# A nanobody against the strands of a DsrE family protein

A tyrosine sits on a β strand of a DsrE family protein from a Chloroflexota bacterium, with a serine and a cysteine nearby. Its ring offers a surface to lean on and its hydroxyl a hydrogen-bonding partner. Here a nanobody facing this patch is edited step by step, each variant being made from the running best and compared with it. All structures and effects on binding are a prediction model's presumably reasonable guesses, and none has been measured.

Target: MKDSILFLINSQPASPNAARAFESALTLRADGHPITLFLLQDAVLTGLKGEGSQAGMLMGHIQCKGISVYALGEDLAMRGFTQTNLRDGICIADYAQMVDLFETHTRVIGAL

Starting nanobody: EVQLVESGGGLVQAGGSLRLSCVASGIDISRYDMAWYRQPPGNERDWVATISSFGINYADSVKGRFTVSRDNAKNTLYLQMNSLEPEDTATYYCWDFFHQIWGQGTLVTVSS

In silico complex, binder last:
């Protein structure tokens, strides 16, 4: 069984780091790794409906590629957003769930 | 080996109801965030609903008509679909955010 990989993403949507991280995640997923993206800090903005950066456009296709996406609820709330503002299928999570994800994934890559 | 097996699909008239089941083996569904997706003929998979520790969230197109529940004793996720419309015609899949596997799906056809 291939290693499961958790990507911690904190770069704002326009950052080249965000797009690079998403492309790496897609490549590793295509290679058979279970991939989870966890969006925190300014990266939660990439999860918003209609976010138009390159990273945001990549996020819009992520779900059909079999990658699970979480966004930190505290960071969304501080920026005035809720589940209704998020792209379909993104799951809001808290810090306790983030710790659980650290413990259940073989590798953690981040923060990016 | 983790498996998700969907069932309960069929042919139903518009306005009718169906309940879909997703029986899991190899995991305890009470520990994982779960979702329903659907794939209309000739289209990509669309998110329908997510059940997580933060509650249950639905796509706008199904709010008020579809209900997600689970029975932990039977390790089964349910999707109750009421007031069905022809636009709900699709193959329905359950999804586990951690293991990221798809079952074979169950076909729902809604006739006018």
């Amino acid at each position: 069984m291939k290693d499961s990989i958790l990507f911690l993403i904190n770069s704002q949507p326009a950052s080249p780091n965000a797009a690079r991280a998403f492309e790496s995640a897609l490549t590793l997923r295509a290679d058979g790794h279970p991939i989870t993206l966890f969006l925190l800090q300014d990266a939660v903005l990439t999860g918003l409906k209609g976010e138009g950066s390159q990273a945001g456009m990549l996020m819009g296709h992520i779900q059909c590629k079999g990658i699970s996406v979480y966004a930190l609820g505290e960071d969304l709330a501080m920026r005035g957003f809720t589940q209704t503002n998020l792209r379909d299928g993104i799951c809001i999570a808290d810090y306790a769930q983030m710790v659980d994800l650290f413990e259940t994934h073989t590798r953690v890559i981040g923060a990016l | 080996e983790v498996q998700l097996v969907e069932s309960g699909g069929g042919l139903v008239q518009a306005g009718g109801s169906l309940r879909l089941s997703c029986v899991a083996s190899g995991i305890d569904i009470s520990r994982y965030d779960m979702a329903w997706y659907r794939q209309p003929p000739g289209n990509e998979r669309d998110w329908v609903a997510t059940i997580s520790s933060f509650g249950i969230n639905y796509a706008d197109s199904v709010k008020g008509r579809f209900t997600v529940s689970r029975d932990n004793a039977k390790n089964t996720l349910y999707l109750q679909m009421n007031s069905l419309e022809p636009e709900d015609t699709a193959t329905y899949y359950c999804w586990d955010f951690f293991h990221q596997i798809w079952g074979q799906g169950t076909l729902v056809t809604v006739s006018s």

Residues are numbered sequentially along each chain, without an antibody numbering scheme. At the start, the nanobody's CDR3 lies along the target's S68 and Y70, CDR1 reaches Y70 and C91, and CDR2 meets Q83, A93 and D94.

## CDR3 and its neighbours on the strands

With Q to Y at position 100, in CDR3, the variant scores far below the starting design. The glutamine hydrogen-bonds to the target's S68 and the backbone of I35. With tyrosine, the model cannot place the nanobody reliably, perhaps because a large, rigid ring neither fits here nor reproduces those bonds.

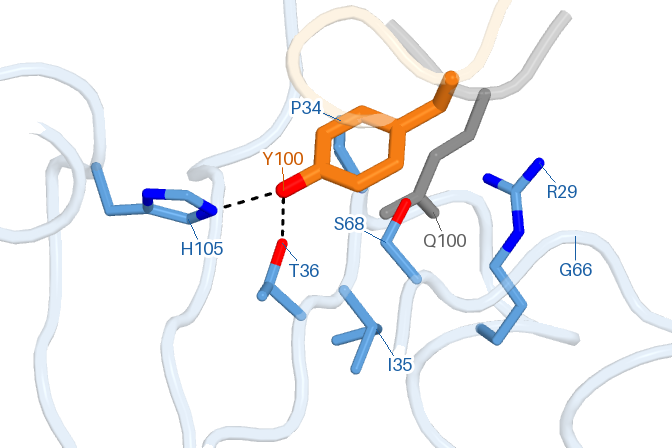
Q to Y at position 100, with the old side chain in gray, the new one in orange and target residues, including I35, T36 and S68, in blue. These views use one predicted model apiece and draw its polar contacts as dashes; the text counts only contacts that most of the models share.

Three edits come together next: D to F at position 33 in CDR1, T to S at position 50 in CDR2 and F to Y at position 98 in CDR3. The modelled interface deteriorates sharply, leaving no dependable docking. Before the edits, the nanobody's D33 hydrogen-bonds to the target's Y70 and Q97, its T50 grazes C91, and its F98 rests against T104 and H105. Burying a ring where aspartate made polar contacts could be costly, but no single edit can be blamed.

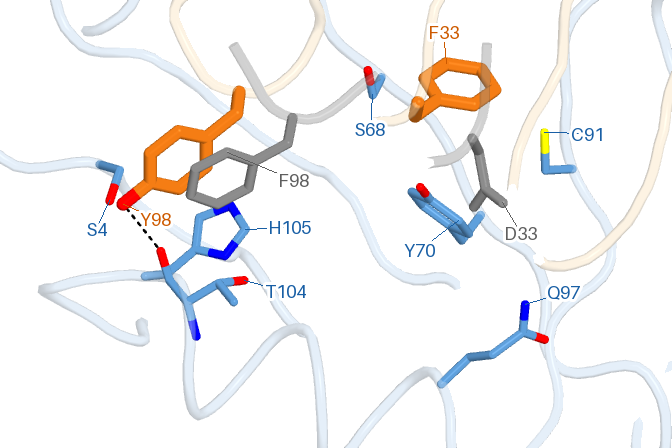
D to F at position 33 and F to Y at position 98, with the target's Y70, C91, Q97, T104 and H105.

F to Q at position 97, in CDR3, gives a better predicted binder and becomes the running best. Like phenylalanine, glutamine lies against the target's S68, Y70 and C91 and bonds to S68 through its main chain. It also adds a hydrogen bond to the backbone of the target's V69. That bond may outweigh two losses elsewhere: the nanobody's D33 lets go of the target's Q97, and its F54 leaves the target's D94.

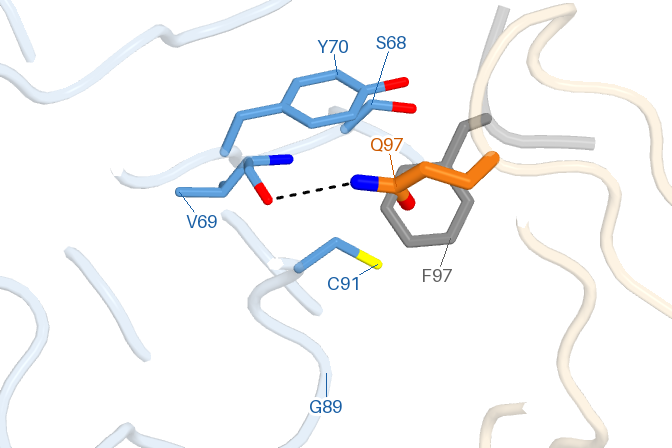
F to Q at position 97, beside the target's S68, V69, Y70 and C91.

Q to L at position 100 scores far below the new running best, and the nanobody's placement becomes uncertain. The glutamine at this point hydrogen-bonds to the target's T36, S68 and I35 backbone. Leucine's side chain can make none of these bonds, and this version of the nanobody seems to depend on them.

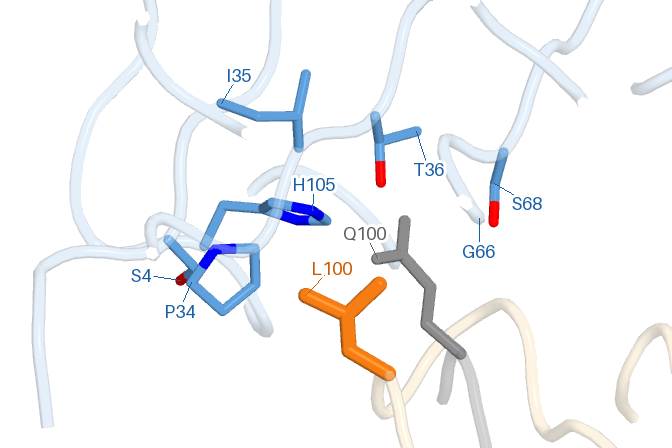
Q to L at position 100, near the target's P34, I35, T36 and S68.

## Around the target's C91

The variant with D to V at position 33 is a much poorer predicted binder, with no settled position on the target. The aspartate's only steady contact by now is with the target's C91, so lost hydrogen bonds do not explain the result. A branched, nonpolar side chain may sit badly near the polar groups of the target's Y70 and Q97.

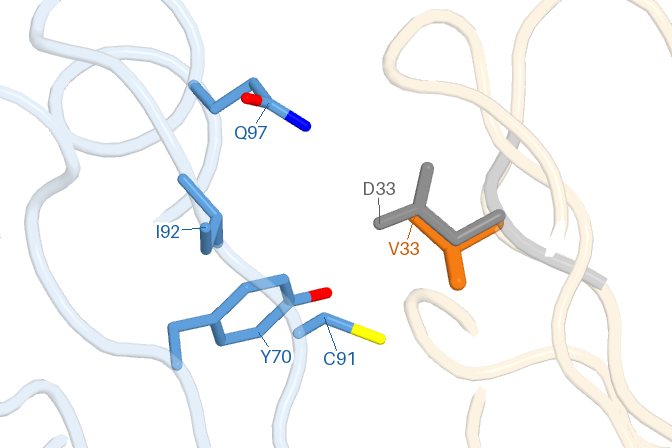
D to V at position 33, laid onto the earlier design's pose, with the target's Y70, C91 and Q97.

After T to I at position 50, the modelled interface again deteriorates badly, and no reliable complex emerges. Threonine only brushes the target's C91, which says little about why. Isoleucine is larger and lacks the hydroxyl, so it may crowd the interface or disturb the nanobody's own structure.

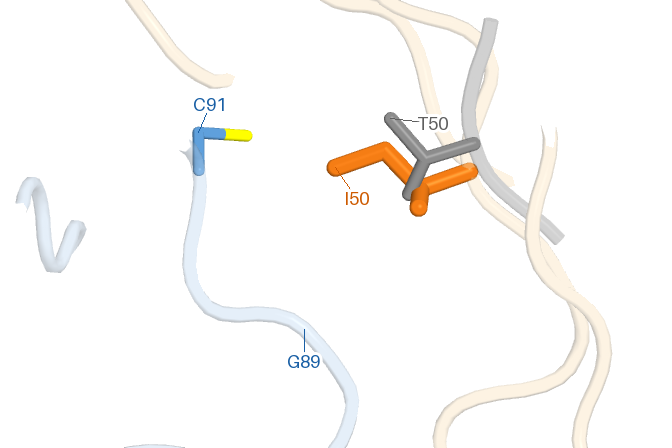
T to I at position 50, next to the target's G89 and C91.

The next variant combines I to L at position 29 in CDR1, D to S at position 33 and Q to Y at position 97. It scores above the running best and replaces it, so all three edits carry forward. Position 29 makes no lasting contact with either side chain, and S33 just skims the target's C91 and Q97.

The nanobody's Y97 keeps the contacts with the target's S68, Y70 and C91. It trades the V69 bond for one to the backbone of G89, leans on that glycine, and bonds through its main chain to Y70 as well as S68. The nanobody's F98 also gains a main-chain bond to Y70 and its F54 returns to D94, while its Q100 loses the bond to S68. Most of the new contacts centre on the tyrosine, but this variant cannot apportion the credit.

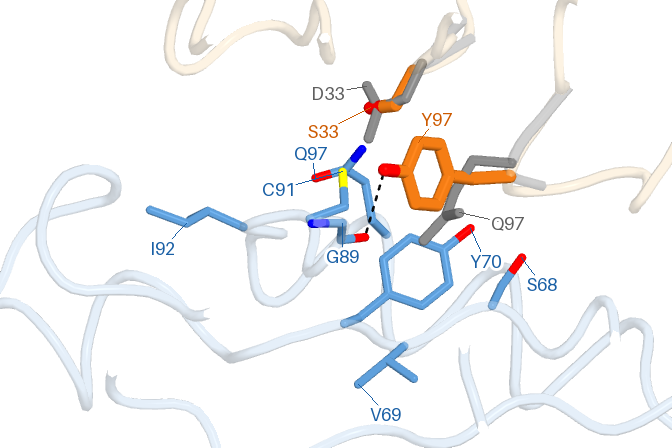
Q to Y at position 97 and D to S at position 33, with the target's S68, Y70, G89, C91 and Q97.

## Between the target's S68 and G89

Reversing one of those edits, Y to Q at position 97, yields a far poorer predicted binder that the model cannot dock with any certainty. Glutamine served well here alongside the nanobody's I29 and D33, but does not alongside L29 and S33. In this setting the interface appears to need tyrosine's broad ring and its reach to the target's G89.

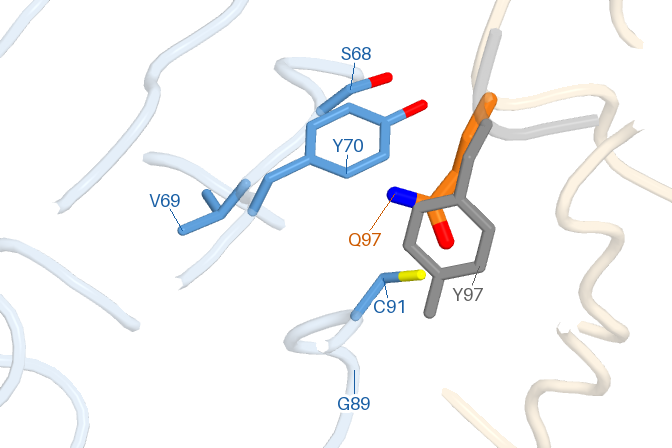
Y to Q at position 97, among the target's S68, V69, Y70, G89 and C91.

Y to I at position 97 also scores far below the running best, with the docking left unresolved. Isoleucine is hydrophobic, but it is short and branched, with no polar tip for the backbone of the target's G89. Hydrophobicity alone does not seem to be enough here.

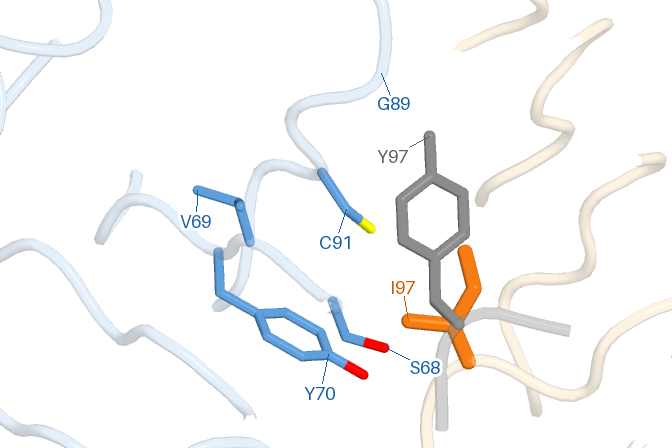
Y to I at position 97, facing the target's S68, Y70, G89 and C91.

With N to Y at position 57 in CDR2, W to N at position 95 in CDR3 and Y to T at position 97, the modelled interface deteriorates severely. The original residues touch the target's Q83, G66 and the patch around Y70, respectively, and the variant finds no trustworthy fit. Threonine has a hydroxyl but probably cannot span the gap that tyrosine does, though either of the other edits could contribute.

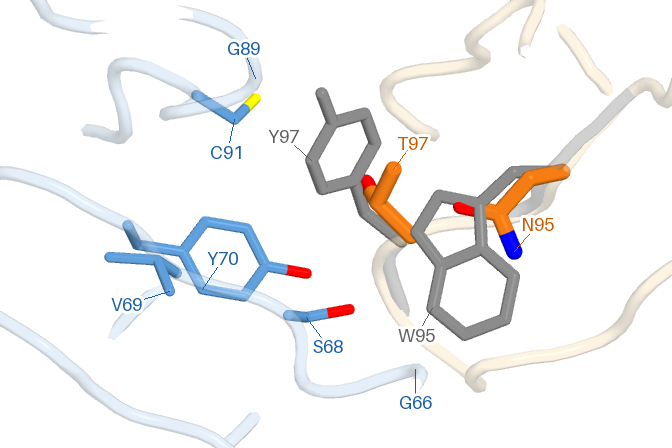
Y to T at position 97 and W to N at position 95, laid onto the earlier design's pose, with the target's G66, S68, Y70 and G89.

## The rims near the target's I35 and Q83

Q to N at position 100 scores about level with the running best, which stays in place. The shorter amide keeps the hydrogen bonds to the target's T36 and I35 backbone and adds one to S68. The nanobody's W95 also comes against S68 and bonds to it. These extra polar contacts bring no clear gain, perhaps because water satisfies the same groups about as well.

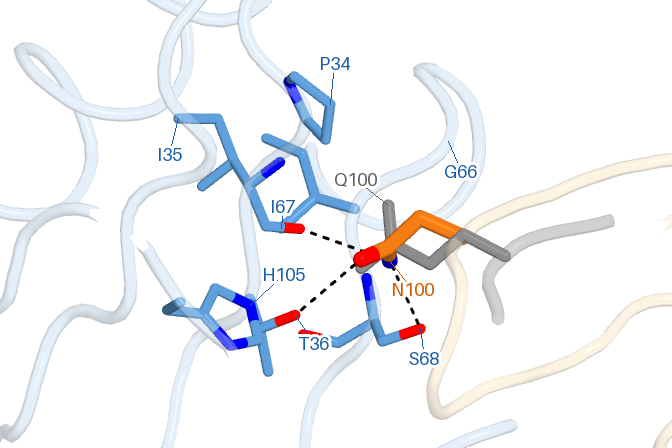
Q to N at position 100, with the target's I35, T36 and S68.

I to V at position 56, in CDR2, leaves the modelled interface essentially unchanged and is not kept. Isoleucine makes only a glancing contact with the target's Q83, and valine makes no lasting one. So peripheral a contact seems to count for little.

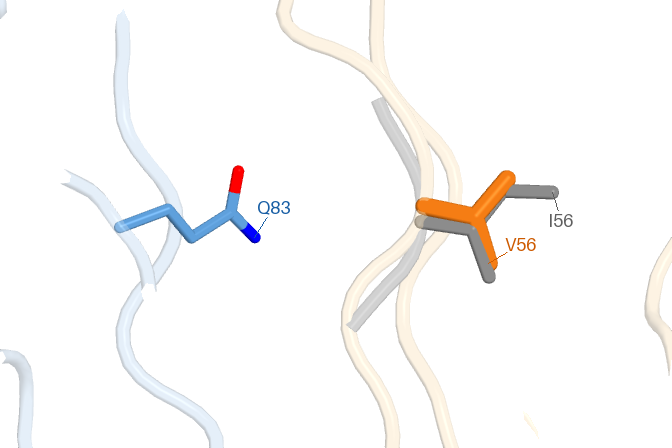
I to V at position 56, near the target's Q83.

The variant with Q to K at position 100 is neither a better nor a poorer predicted binder, so glutamine remains. Lysine gives up the bond to the target's I35 backbone, lays its chain against P34 and I35, and hydrogen-bonds to T36 and H105. Nonpolar contact can apparently stand in for some of the polar contact at this rim.

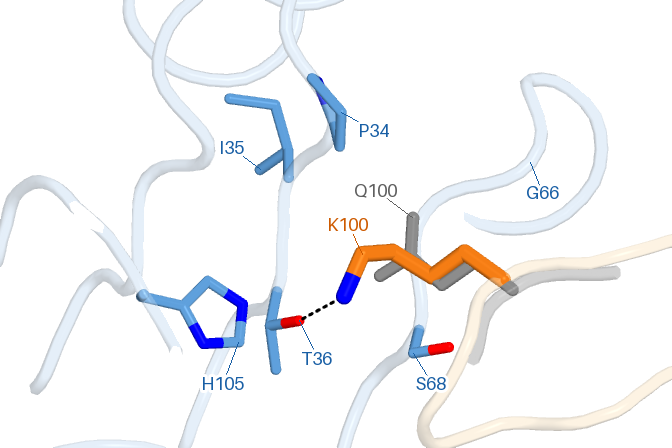
Q to K at position 100, beside the target's P34, I35, T36 and H105.

Q to L at position 100 is now tried again, and the modelled interface improves, making this the running best. Leucine forgoes the hydrogen bonds to the target's I35 and T36 and nestles against P34, I35 and S68. The nanobody's W95 gains a bond to S68, and its framework residue W102 meets the target's G66.

The same edit fared very badly before positions 29, 33 and 97 changed. One reading is that CDR3, now bonded more extensively around the target's Y70, no longer needs a polar anchor at position 100 and can profit from covering nonpolar surface.

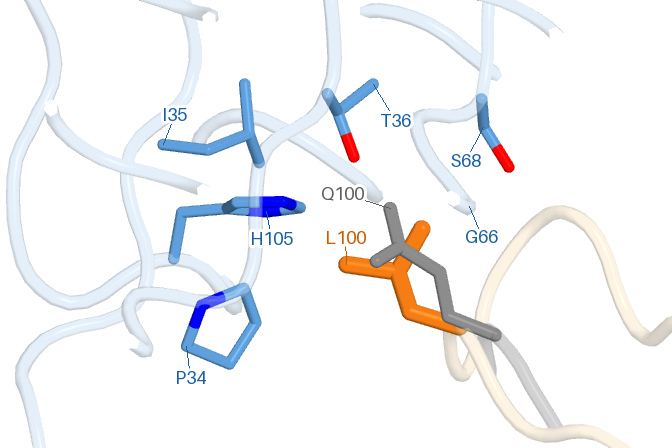
Q to L at position 100, with the target's P34, I35, G66 and S68.

## The flanks at the target's G66 and A93

Together, N to Y at position 57, W to T at position 95 and L to I at position 100 score far below the running best. The model loses its hold on the complex, in which these residues meet the target's Q83, G66 and S68, and P34 and I35. Shrinking the tryptophan is the largest loss of surface, but the edits cannot be separated.

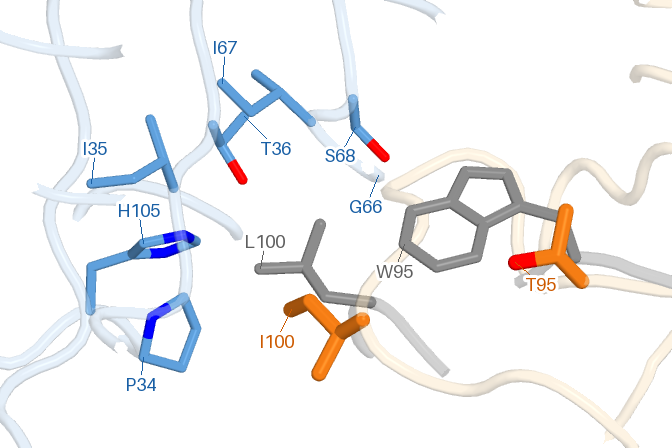
L to I at position 100 and W to T at position 95, laid onto the earlier design's pose, with the target's P34, I35, G66 and S68.

F to H at position 54 in CDR2, F to L at position 98 and L to D at position 100 make a much poorer predicted binder, again without a credible docking. The nanobody's F54 covers the target's I92, A93 and D94, while its F98 lies against the target's helical D100, L101 and T104. The edits make the first ring polar, remove the second and put a charge beside the target's P34 and I35. Any of these could do the damage.

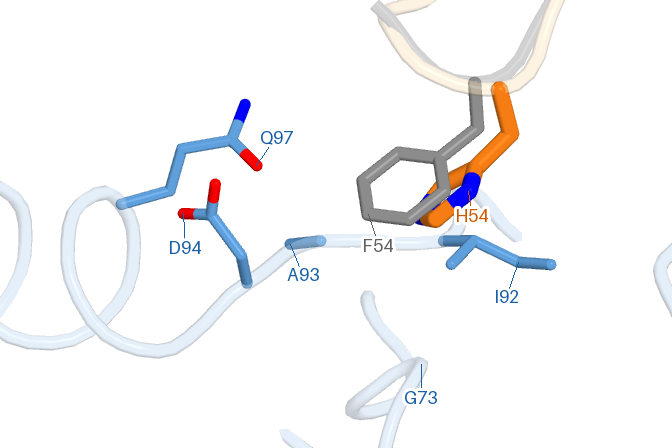
F to H at position 54, laid onto the earlier design's pose, with the target's I92, A93 and D94.

With W to N at position 95 on its own, the modelled interface deteriorates greatly and the nanobody's position is no longer well defined. Tryptophan lies over the target's G66 and hydrogen-bonds to S68. Glycine has no side chain, so a flat ring can approach it closely. Asparagine can donate a hydrogen bond too, but probably lacks the reach and area, and the ring may also support CDR3's shape.

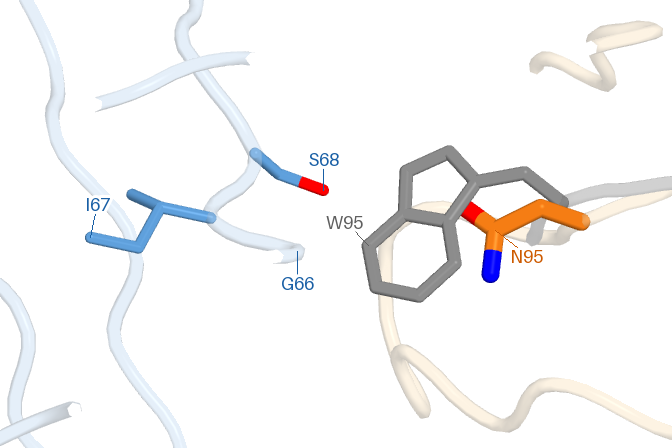
W to N at position 95, laid onto the earlier design's pose, with the target's G66, I67 and S68.

## What this target wants

The overall best design carries I to L at position 29, D to S at position 33, F to Y at position 97 and Q to L at position 100. It scores far above the start, and its interface is predicted with confidence.

Final nanobody: EVQLVESGGGLVQAGGSLRLSCVASGIDLSRYSMAWYRQPPGNERDWVATISSFGINYADSVKGRFTVSRDNAKNTLYLQMNSLEPEDTATYYCWDYFHLIWGQGTLVTVSS

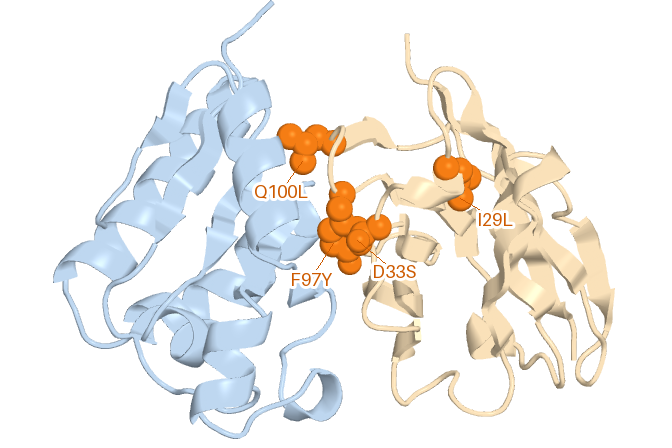
The final complex, with the target in pale blue, the nanobody in pale orange and the side chains that differ from the start as orange spheres.

The predictions favor a CDR3 whose main chain, at positions 97 and 98, bonds to the target's S68 and Y70. Position 97 does best with tyrosine, which covers the target's Y70 and C91 and reaches the G89 backbone. Position 95 favors tryptophan over the target's G66. With that core in place, position 100 prefers leucine against the target's P34 and I35, and tolerates glutamine, asparagine or lysine. On the earlier cores, swapping its glutamine for tyrosine or leucine is heavily penalized.

The nanobody's F54 and F98 provide aromatic cover on the flanks, though neither is tested alone. Its N57 meets the target's Q83, and in the framework W47 meets D88 and G89, E44 meets C64, and W102 meets G66.

Near the target's C91, the predictions favor small polar residues at positions 33 and 50 and argue against branched hydrophobic ones. They also warn against shrinking the rings at positions 95 and 97 in the final design, and against assuming that an edit will behave the same way once its neighbours have changed.